A tryptophan sits on a helix of the target, a DUF7674 family protein from Rhodocyclales, among small and nonpolar neighbors, with charged side chains on an adjacent helix. The binder facing this site is a 117-residue nanobody. All structures here are computed, and every effect on binding is inferred from those models rather than measured.

Target sequence: MQTNAEFFRDARSKFPSLTEKADFHHLKYWGETPSEEQDSYSWFESVARALNSEMKREAYVKETRDFFAYVATILGNSSTEVQNCIDVAFVENLFWEVSPTKAGPYWALLPKSLQELYVDFHHRTPL

Starting nanobody: QVQLQESGGGLVQAGGSLRLSCKASGITVSTNIMTWYRQAPGKERELVALISIVGNTETVDSVKGRFTISRDNVQNTVYLEMNNLKPEDTAVYYCNALGVYTGDNYWGQGTQVTVSS

Backbone model:
């Protein structure tokens, strides 16, 4: 995975249900539907927002696990550009405004490589 | 039929210890995220400790160093060892199982822990 545009296309293709949720949050926050040309980086912040919303509902567990595993695989097999997108756009924004009680199970599903990115930035877990 | 059976609660003096057990049937503790929650009167239910399917554990700061979660895959049971108990630990303690592969969520009936001063 060499570019954020490739990552954007691949994620949307493999996770259509999550894409619908992320596009809703993207429209709500940014005022526009996402485009590959302009939003391939920022859309992953919208993905994090969508997952945070599902965590607050204590829902979407299997799909969240599958996406977390997918992102961890991409992290290990991607350019610095894509790794930075995963770290800053996606992981940094996970668990925002999610209570520790609701965050716990999703944190346990998050692969170790992604947990390390989170702790390196936030200096704490979301628990 | 899935069942989580908590036991080991009771009345204990401050500074004392208890070990809670959560015996599972109908599911396997090693394929579920197993979590202890507690709920005190007038408060929201809060997470206490969890153990992931690979055996990693997390505890909340308020009980860190005092409570330890563990798992016995042969007995299909999860434990919460509680040491140096304080009156603020008084609550109903619930076992929860979350299926990593199914998304299914199961709760036990709860066990009362009362810590007297």
């Amino acid at each position: 995975m060499q570019t954020n545009a490739e990552f954007f296309r691949d994620a949307r293709s493999k996770f259509p249900s999550l894409t619908e949720k992320a596009d809703f949050h993207h429209l709500k926050y940014w005022g526009e539907t996402p485009s590959e040309e302009q939003d391939s980086y920022s859309w992953f912040e919208s993905v994090a927002r969508a997952l945070n919303s599902e965590m607050k509902r204590e829902a979407y567990v299997k799909e969240t696990r599958d996406f977390f595993a997918y992102v961890a695989t991409i992290l290990g097999n991607s350019s610095t550009e894509v790794q930075n997108c995963i770290d800053v756009a996606f992981v940094e924004n996970l668990f925002w405004e999610v209570s520790p009680t609701k965050a716990g199970p999703y944190w346990a599903l998050l692969p170790k490589s992604l947990q390390e990115l989170y702790v390196d930035f936030h200096h704490r877990t979301p628990l | 039929q899935v069942q989580l059976q908590e036991s080991g609660g009771g009345l204990v003096q401050a500074g004392g210890s208890l070990r809670l057990s959560c015996k599972a049937s109908g599911i396997t503790v090693s394929t579920n995220i197993m979590t202890w929650y507690r709920q005190a009167p007038g408060k929201e239910r809060e997470l206490v400790a969890l153990i992931s399917i690979v055996g990693n554990t997390e505890t909340v700061d308020s009980v860190k160093g005092r409570f330890t979660i563990s798992r016995d895959n042969v007995q299909n049971t999860v434990y919460l060892e509680m040491n140096n108990l304080k009156p603020e630990d008084t609550a109903v303690y619930y076992c929860n199982a979350l299926g990593v592969y199914t998304g299914d969520n199961y709760w036990g009936q709860g066990t009362q822990v009362t810590v007297s001063s």

Numbering is sequential along each chain, not an antibody scheme, and mutations always refer to the nanobody. At the start, its CDR2 residue Glu58 lies against the target's Trp107, and Ile33, Leu50 and Leu98 cover the nearby helical surface. Framework residues Tyr37 and Leu47 hold the target's Thr101, while Val100 of CDR3 reaches the target's Arg65 and Leu109. Each variant is built from and compared with the current lead, initially this design.

## Variant 1: L50Y

With L50Y, predicted affinity decreases. Leu50, in CDR2, rests on the target's Gly104 and Ala108, where the lack of large side chains lets the nanobody approach the helix closely. The tyrosine variant has no reliably modelled binding mode, perhaps because a rigid ring is too bulky for that gap.

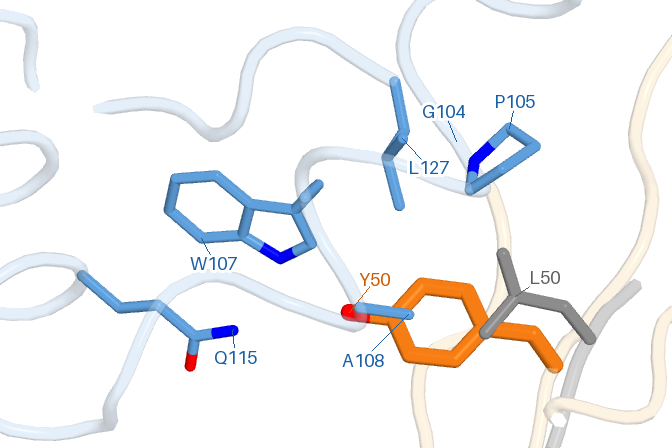
L50Y near target Gly104, Pro105, Trp107 and Ala108, with the old side chain gray, the new one orange and target residues blue. The close-ups each come from a single predicted structure, whose polar contacts are dashed; the text follows the consensus of the predictions, so the two can differ.

## Variant 2: L98A

L98A is predicted to be strongly deleterious. Leu98, in CDR3, touches the target's Val61 and Pro105, linking nonpolar groups on neighboring helices. With alanine the complex becomes uncertain. A methyl group is probably too short to span them.

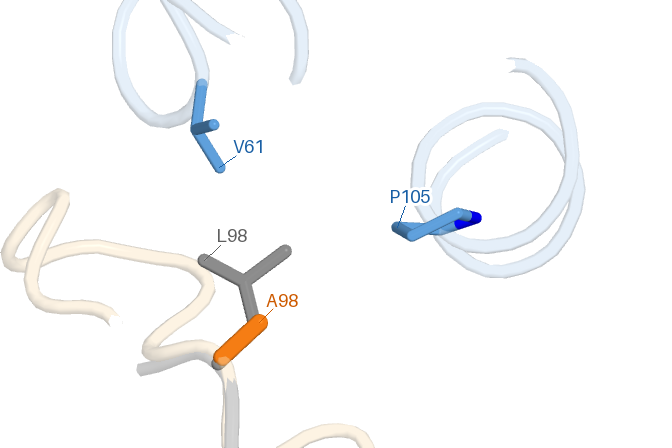
L98A laid onto the earlier design's pose, with target Val61 and Pro105.

## Variant 3: E58I

The E58I variant is a poorer predicted binder. The nanobody's Glu58 lies against the target's Trp107 and Leu127 and hydrogen-bonds to the tryptophan. Isoleucine might seem suited to such hydrophobic neighbors, but no dependable placement emerges. Its branched shape or its lack of a polar tip may be responsible.

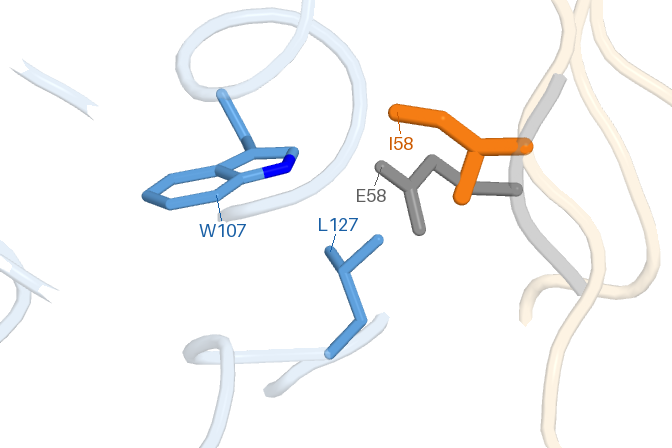
E58I beside target Trp107 and Leu127.

## Variant 4: L50A

L50A sharply decreases predicted affinity. The leucine's packing on the target's Gly104 and Ala108 gives way to an unresolved interface. Since those residues offer so little side chain, the nanobody likely has to supply the volume itself, and alanine would leave a hollow.

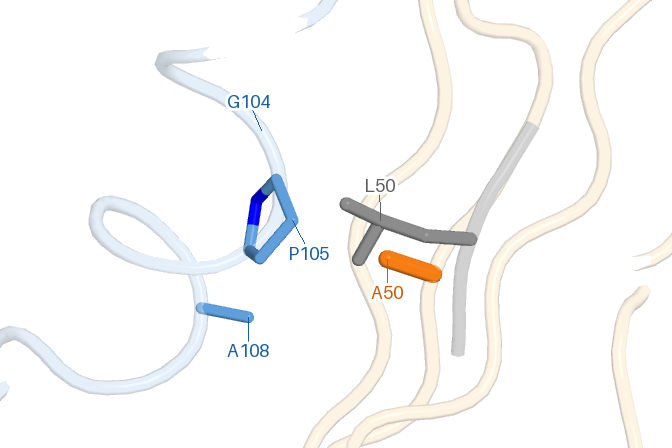
L50A facing target Gly104, Pro105 and Ala108.

## Variant 5: Y101E

For Y101E, predicted affinity increases greatly. Tyr101, in CDR3, only grazes the target's Lys62 and Arg65. Glutamate settles against Lys62 and forms a salt bridge with Arg65, although the backbone of the nanobody's Val100 loses its hydrogen bond to that arginine. Matching a positive patch with a negative charge appears well worth the trade. This variant becomes the current lead.

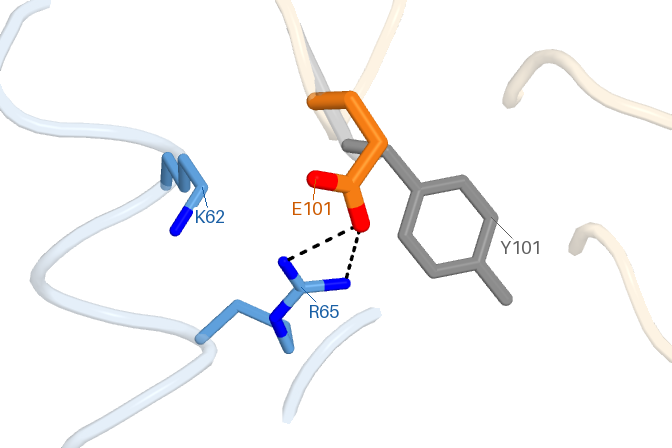
Y101E next to target Lys62 and Arg65.

## Variant 6: L50M

L50M yields a much poorer predicted binder. Methionine keeps leucine's contacts with the target's Gly104 and Ala108 and extends to Leu127, which the nanobody's Val60 now also touches. Meanwhile a salt bridge between the nanobody's Arg45 and the target's Glu58 disappears. These changes do not clearly explain so large a drop, though a flexible, unbranched chain may fit less snugly.

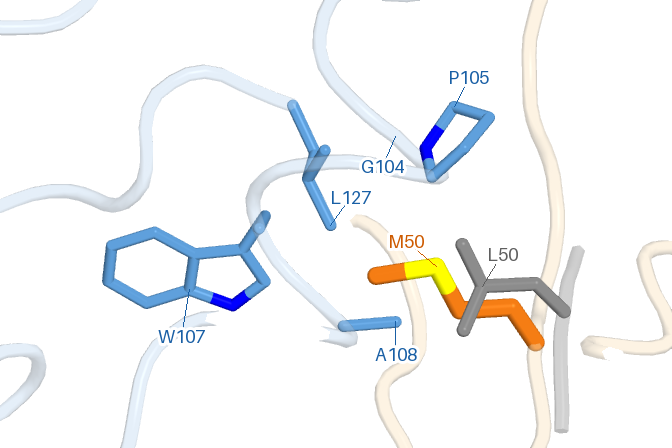
L50M among target Gly104, Pro105, Trp107, Ala108 and Leu127.

## Variant 7: E58R+L98V

Together, E58R+L98V are predicted to be highly deleterious. The first reverses the charge beside the target's Trp107 and Leu127, and the second shortens the side chain that reaches its Val61 and Pro105. The nanobody can no longer be placed with confidence, and either mutation or both could be the cause.

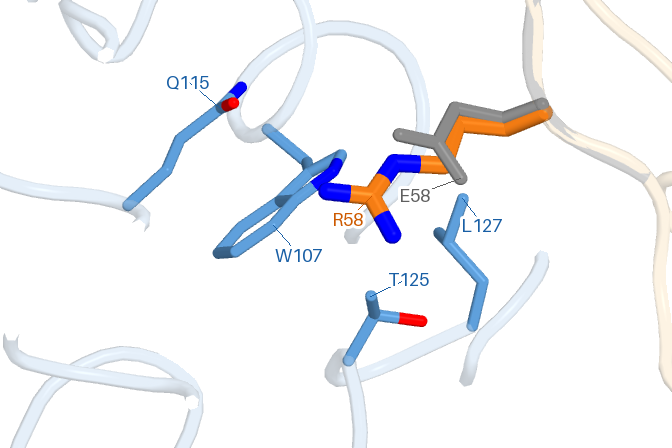
E58R laid onto the earlier design's pose, with target Trp107, Gln115, Thr125 and Leu127.

## Variant 8: I33S+L98Y

With I33S+L98Y, predicted affinity decreases steeply. In the current lead, Ile33 of CDR1 covers the target's Pro105, Ala108 and Leu109, and Leu98 meets its Val61 and Pro105. The variant has no well-defined bound arrangement. Serine removes nonpolar surface and tyrosine may crowd the site, but this pairing cannot separate the effects.

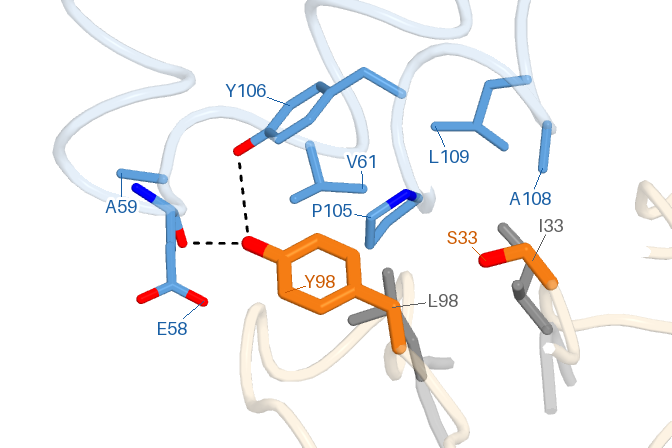
L98Y and I33S near target Val61, Pro105, Tyr106, Ala108 and Leu109.

## Variant 9: L50I

L50I is predicted to be beneficial. Isoleucine retains the contacts with the target's Gly104 and Ala108 and adds Pro105, while the nanobody's Ser52 comes to rest on Ala108. The volume is unchanged, so branching closer to the backbone probably suits the helix better.

The gain comes even though the nanobody's Glu58 loses its hydrogen bond to Trp107 and its Arg45 loses the salt bridge to the target's Glu58. That bridge also vanished with methionine, so its loss alone is unlikely to explain that result. The current lead now carries Y101E+L50I.

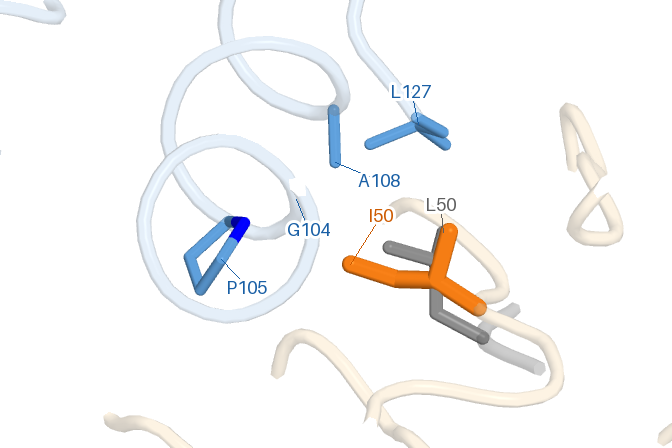
L50I with target Gly104, Pro105, Ala108 and Leu127.

## Variant 10: I33F

The I33F variant is a far poorer predicted binder. Ile33 fits against the target's Ala108 and Leu109, whereas phenylalanine leaves the docking uncertain. Hydrophobicity alone seems insufficient here, and the ring may hold the nanobody away from the helix.

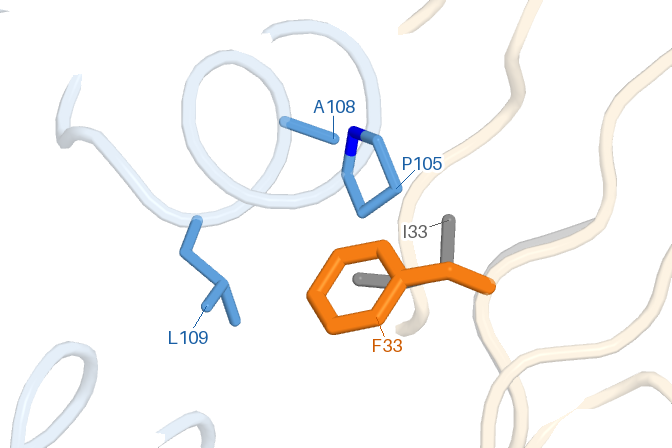
I33F opposite target Pro105, Ala108 and Leu109.

## Variant 11: E101K

E101K causes a large decrease in predicted affinity. Where glutamate leaned on the target's Lys62 and paired with Arg65, lysine makes only glancing contact with either, as expected for like charges. The nanobody's Glu58 regains its hydrogen bond to Trp107, which does not make up the loss.

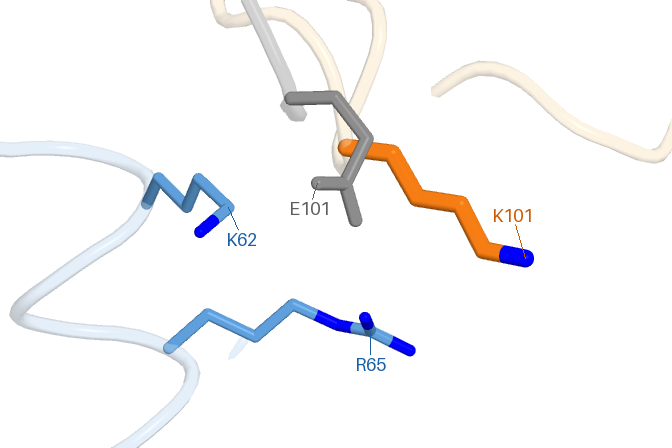
E101K beside target Lys62 and Arg65.

## Variant 12: S52D

S52D is predicted to be markedly deleterious. Ser52, in CDR2, sits against the target's Ala108, and aspartate all but loses that contact. A carboxylate is costly to strip of water, and an alanine offers nothing in return, which may explain the drop. Elsewhere the nanobody's Leu47 reaches the target's Gly104 and its Glu58 again hydrogen-bonds to Trp107, without rescuing the variant.

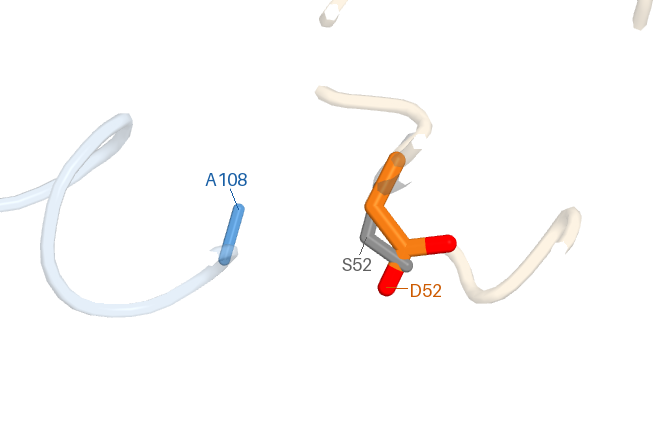
S52D next to target Ala108.

## Variant 13: E58Q+E101Y

Combining E58Q+E101Y gives a much poorer predicted binder. Glutamine at nanobody position 58 stays on the target's Leu127 but leaves Trp107. Tyrosine at 101 touches the target's Arg65, with neither the salt bridge nor the Lys62 contact. Both ends of the interface give something up, and their shares of the decline are unknown.

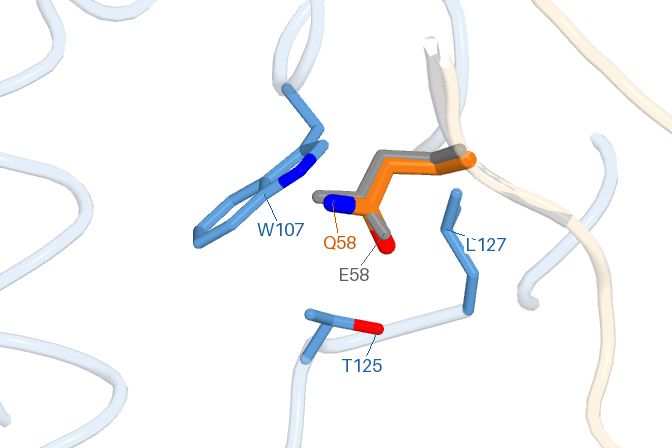
E58Q near target Trp107, Thr125 and Leu127.

## Variant 14: N56S+N105R

For N56S+N105R, predicted affinity increases. Position 56, in CDR2, has no lasting target contact as either asparagine or serine. Asn105, in CDR3, has none either, but arginine reaches the target's loop residue Glu58, forming a salt bridge with its side chain and a hydrogen bond to its backbone. This is a plausible source of the gain, although neither mutation is tested alone. Both are carried into the current lead.

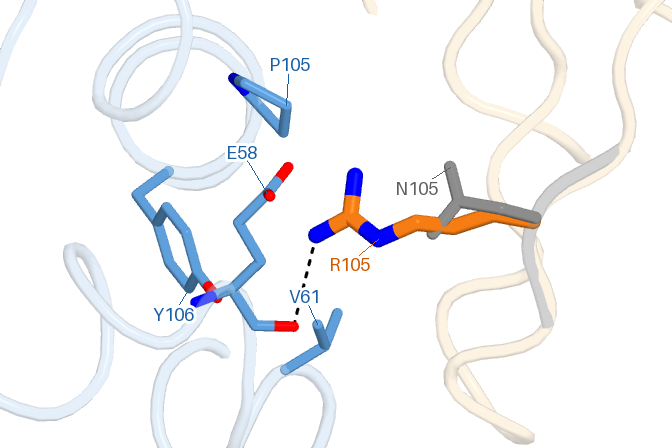
N105R with target Glu58, Val61, Pro105 and Tyr106.

## Variant 15: E101Y

On its own, E101Y is predicted to be deleterious. The restored tyrosine lies against the target's Arg65 but gives up glutamate's salt bridge and its contact with Lys62. The nanobody's Arg105 also loses its salt bridge to the target's Glu58, suggesting that one CDR3 position can affect how another is seated.

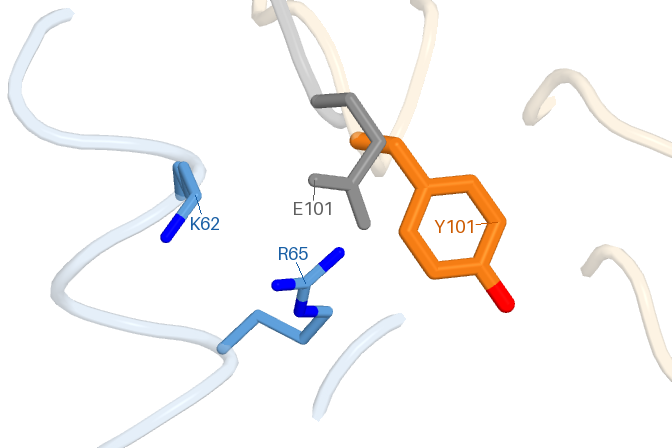
E101Y facing target Lys62 and Arg65.

## Variant 16: I33V+L98I

I33V+L98I substantially decreases predicted affinity. Val33 still touches the target's Ala108 and Leu109, while Ile98 keeps Pro105 but no longer reaches Val61. The nanobody's Glu101 slips off Lys62, and its Leu47 picks up the target's Leu127. Even conservative changes seem able to unsettle this interface, though neither can be singled out.

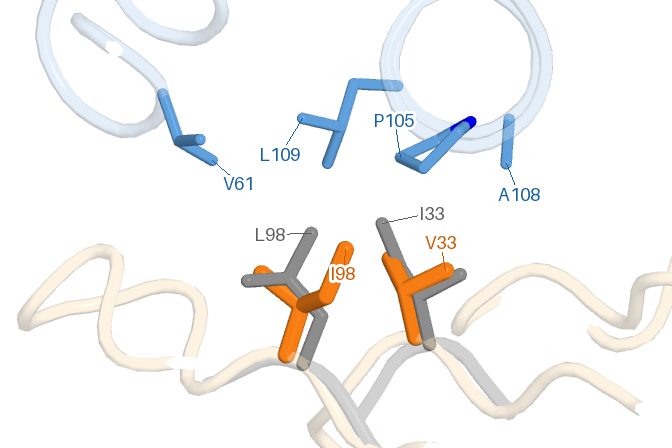
I33V and L98I against target Val61, Pro105, Ala108 and Leu109.

## Variant 17: I33S

With I33S alone, the nanobody is a considerably poorer predicted binder. Isoleucine's packing on the target's Ala108 and Leu109 is replaced by a complex that cannot be modelled reliably. A small polar side chain probably leaves this nonpolar patch uncovered. Taken with the phenylalanine result, this suggests a need for a mid-sized hydrophobic residue.

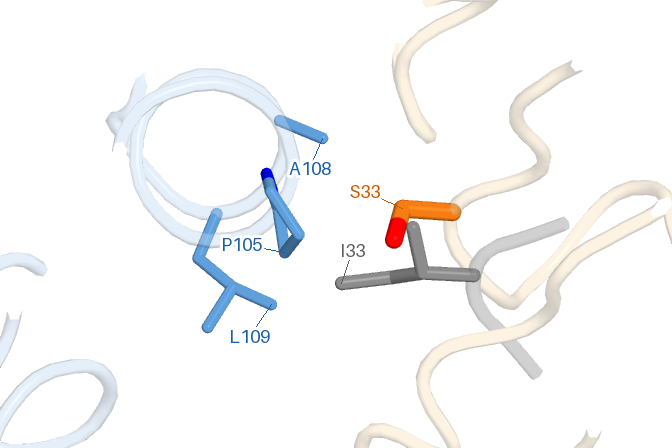
I33S near target Pro105, Ala108 and Leu109.

## The final design

The best design overall is variant 14, carrying L50I+N56S+Y101E+N105R. It is a far better predicted binder than the start, and its interface is modelled with confidence.

Final nanobody: QVQLQESGGGLVQAGGSLRLSCKASGITVSTNIMTWYRQAPGKERELVAIISIVGSTETVDSVKGRFTISRDNVQNTVYLEMNNLKPEDTAVYYCNALGVETGDRYWGQGTQVTVSS

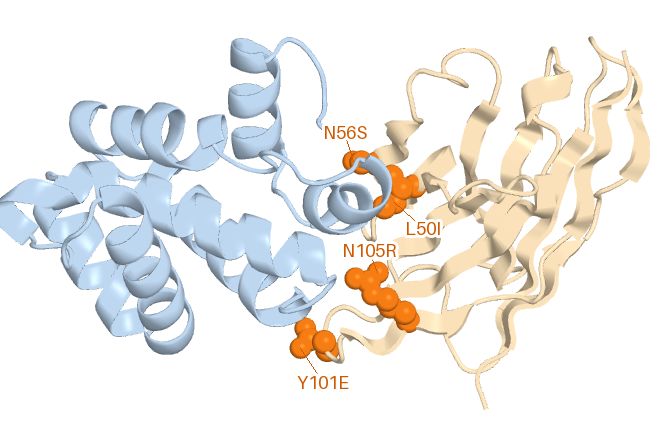
The whole final complex, with the target pale blue, the nanobody pale orange and side chains that differ from the start as orange spheres.

## What this target wants

The predictions favor closely fitted, mid-sized aliphatic side chains at the center: nanobody Ile33 on the target's Ala108 and Leu109, Ile50 on its Gly104, Pro105 and Ala108, and Leu98 across its Val61 and Pro105. Shape appears to matter as well as size, since isoleucine does better than leucine at 50 and methionine much worse. Every variant that puts an aromatic ring, alanine or serine at one of these positions has lower predicted affinity.

At the edge, the predictions favor complementary charge. Glutamate at nanobody position 101, facing the target's Lys62 and Arg65, has the clearest support, outperforming both tyrosine and lysine. Arginine at 105, facing the target's Glu58, looks helpful, though its gain comes together with N56S.

Beside the target's Ala108, the models prefer a small, neutral serine at nanobody position 52 to aspartate. They also favor keeping the nanobody's Glu58 against Trp107 and Leu127, even though its hydrogen bond is dispensable. Tyr37 and Leu47 on the target's Thr101, and Val100 on its Val61, Arg65 and Leu109, complete the interface but are never varied. The changes to avoid, by these predictions, are hollowing or crowding the nonpolar center, placing an acid against Ala108, and bringing a positive charge up to Lys62 and Arg65.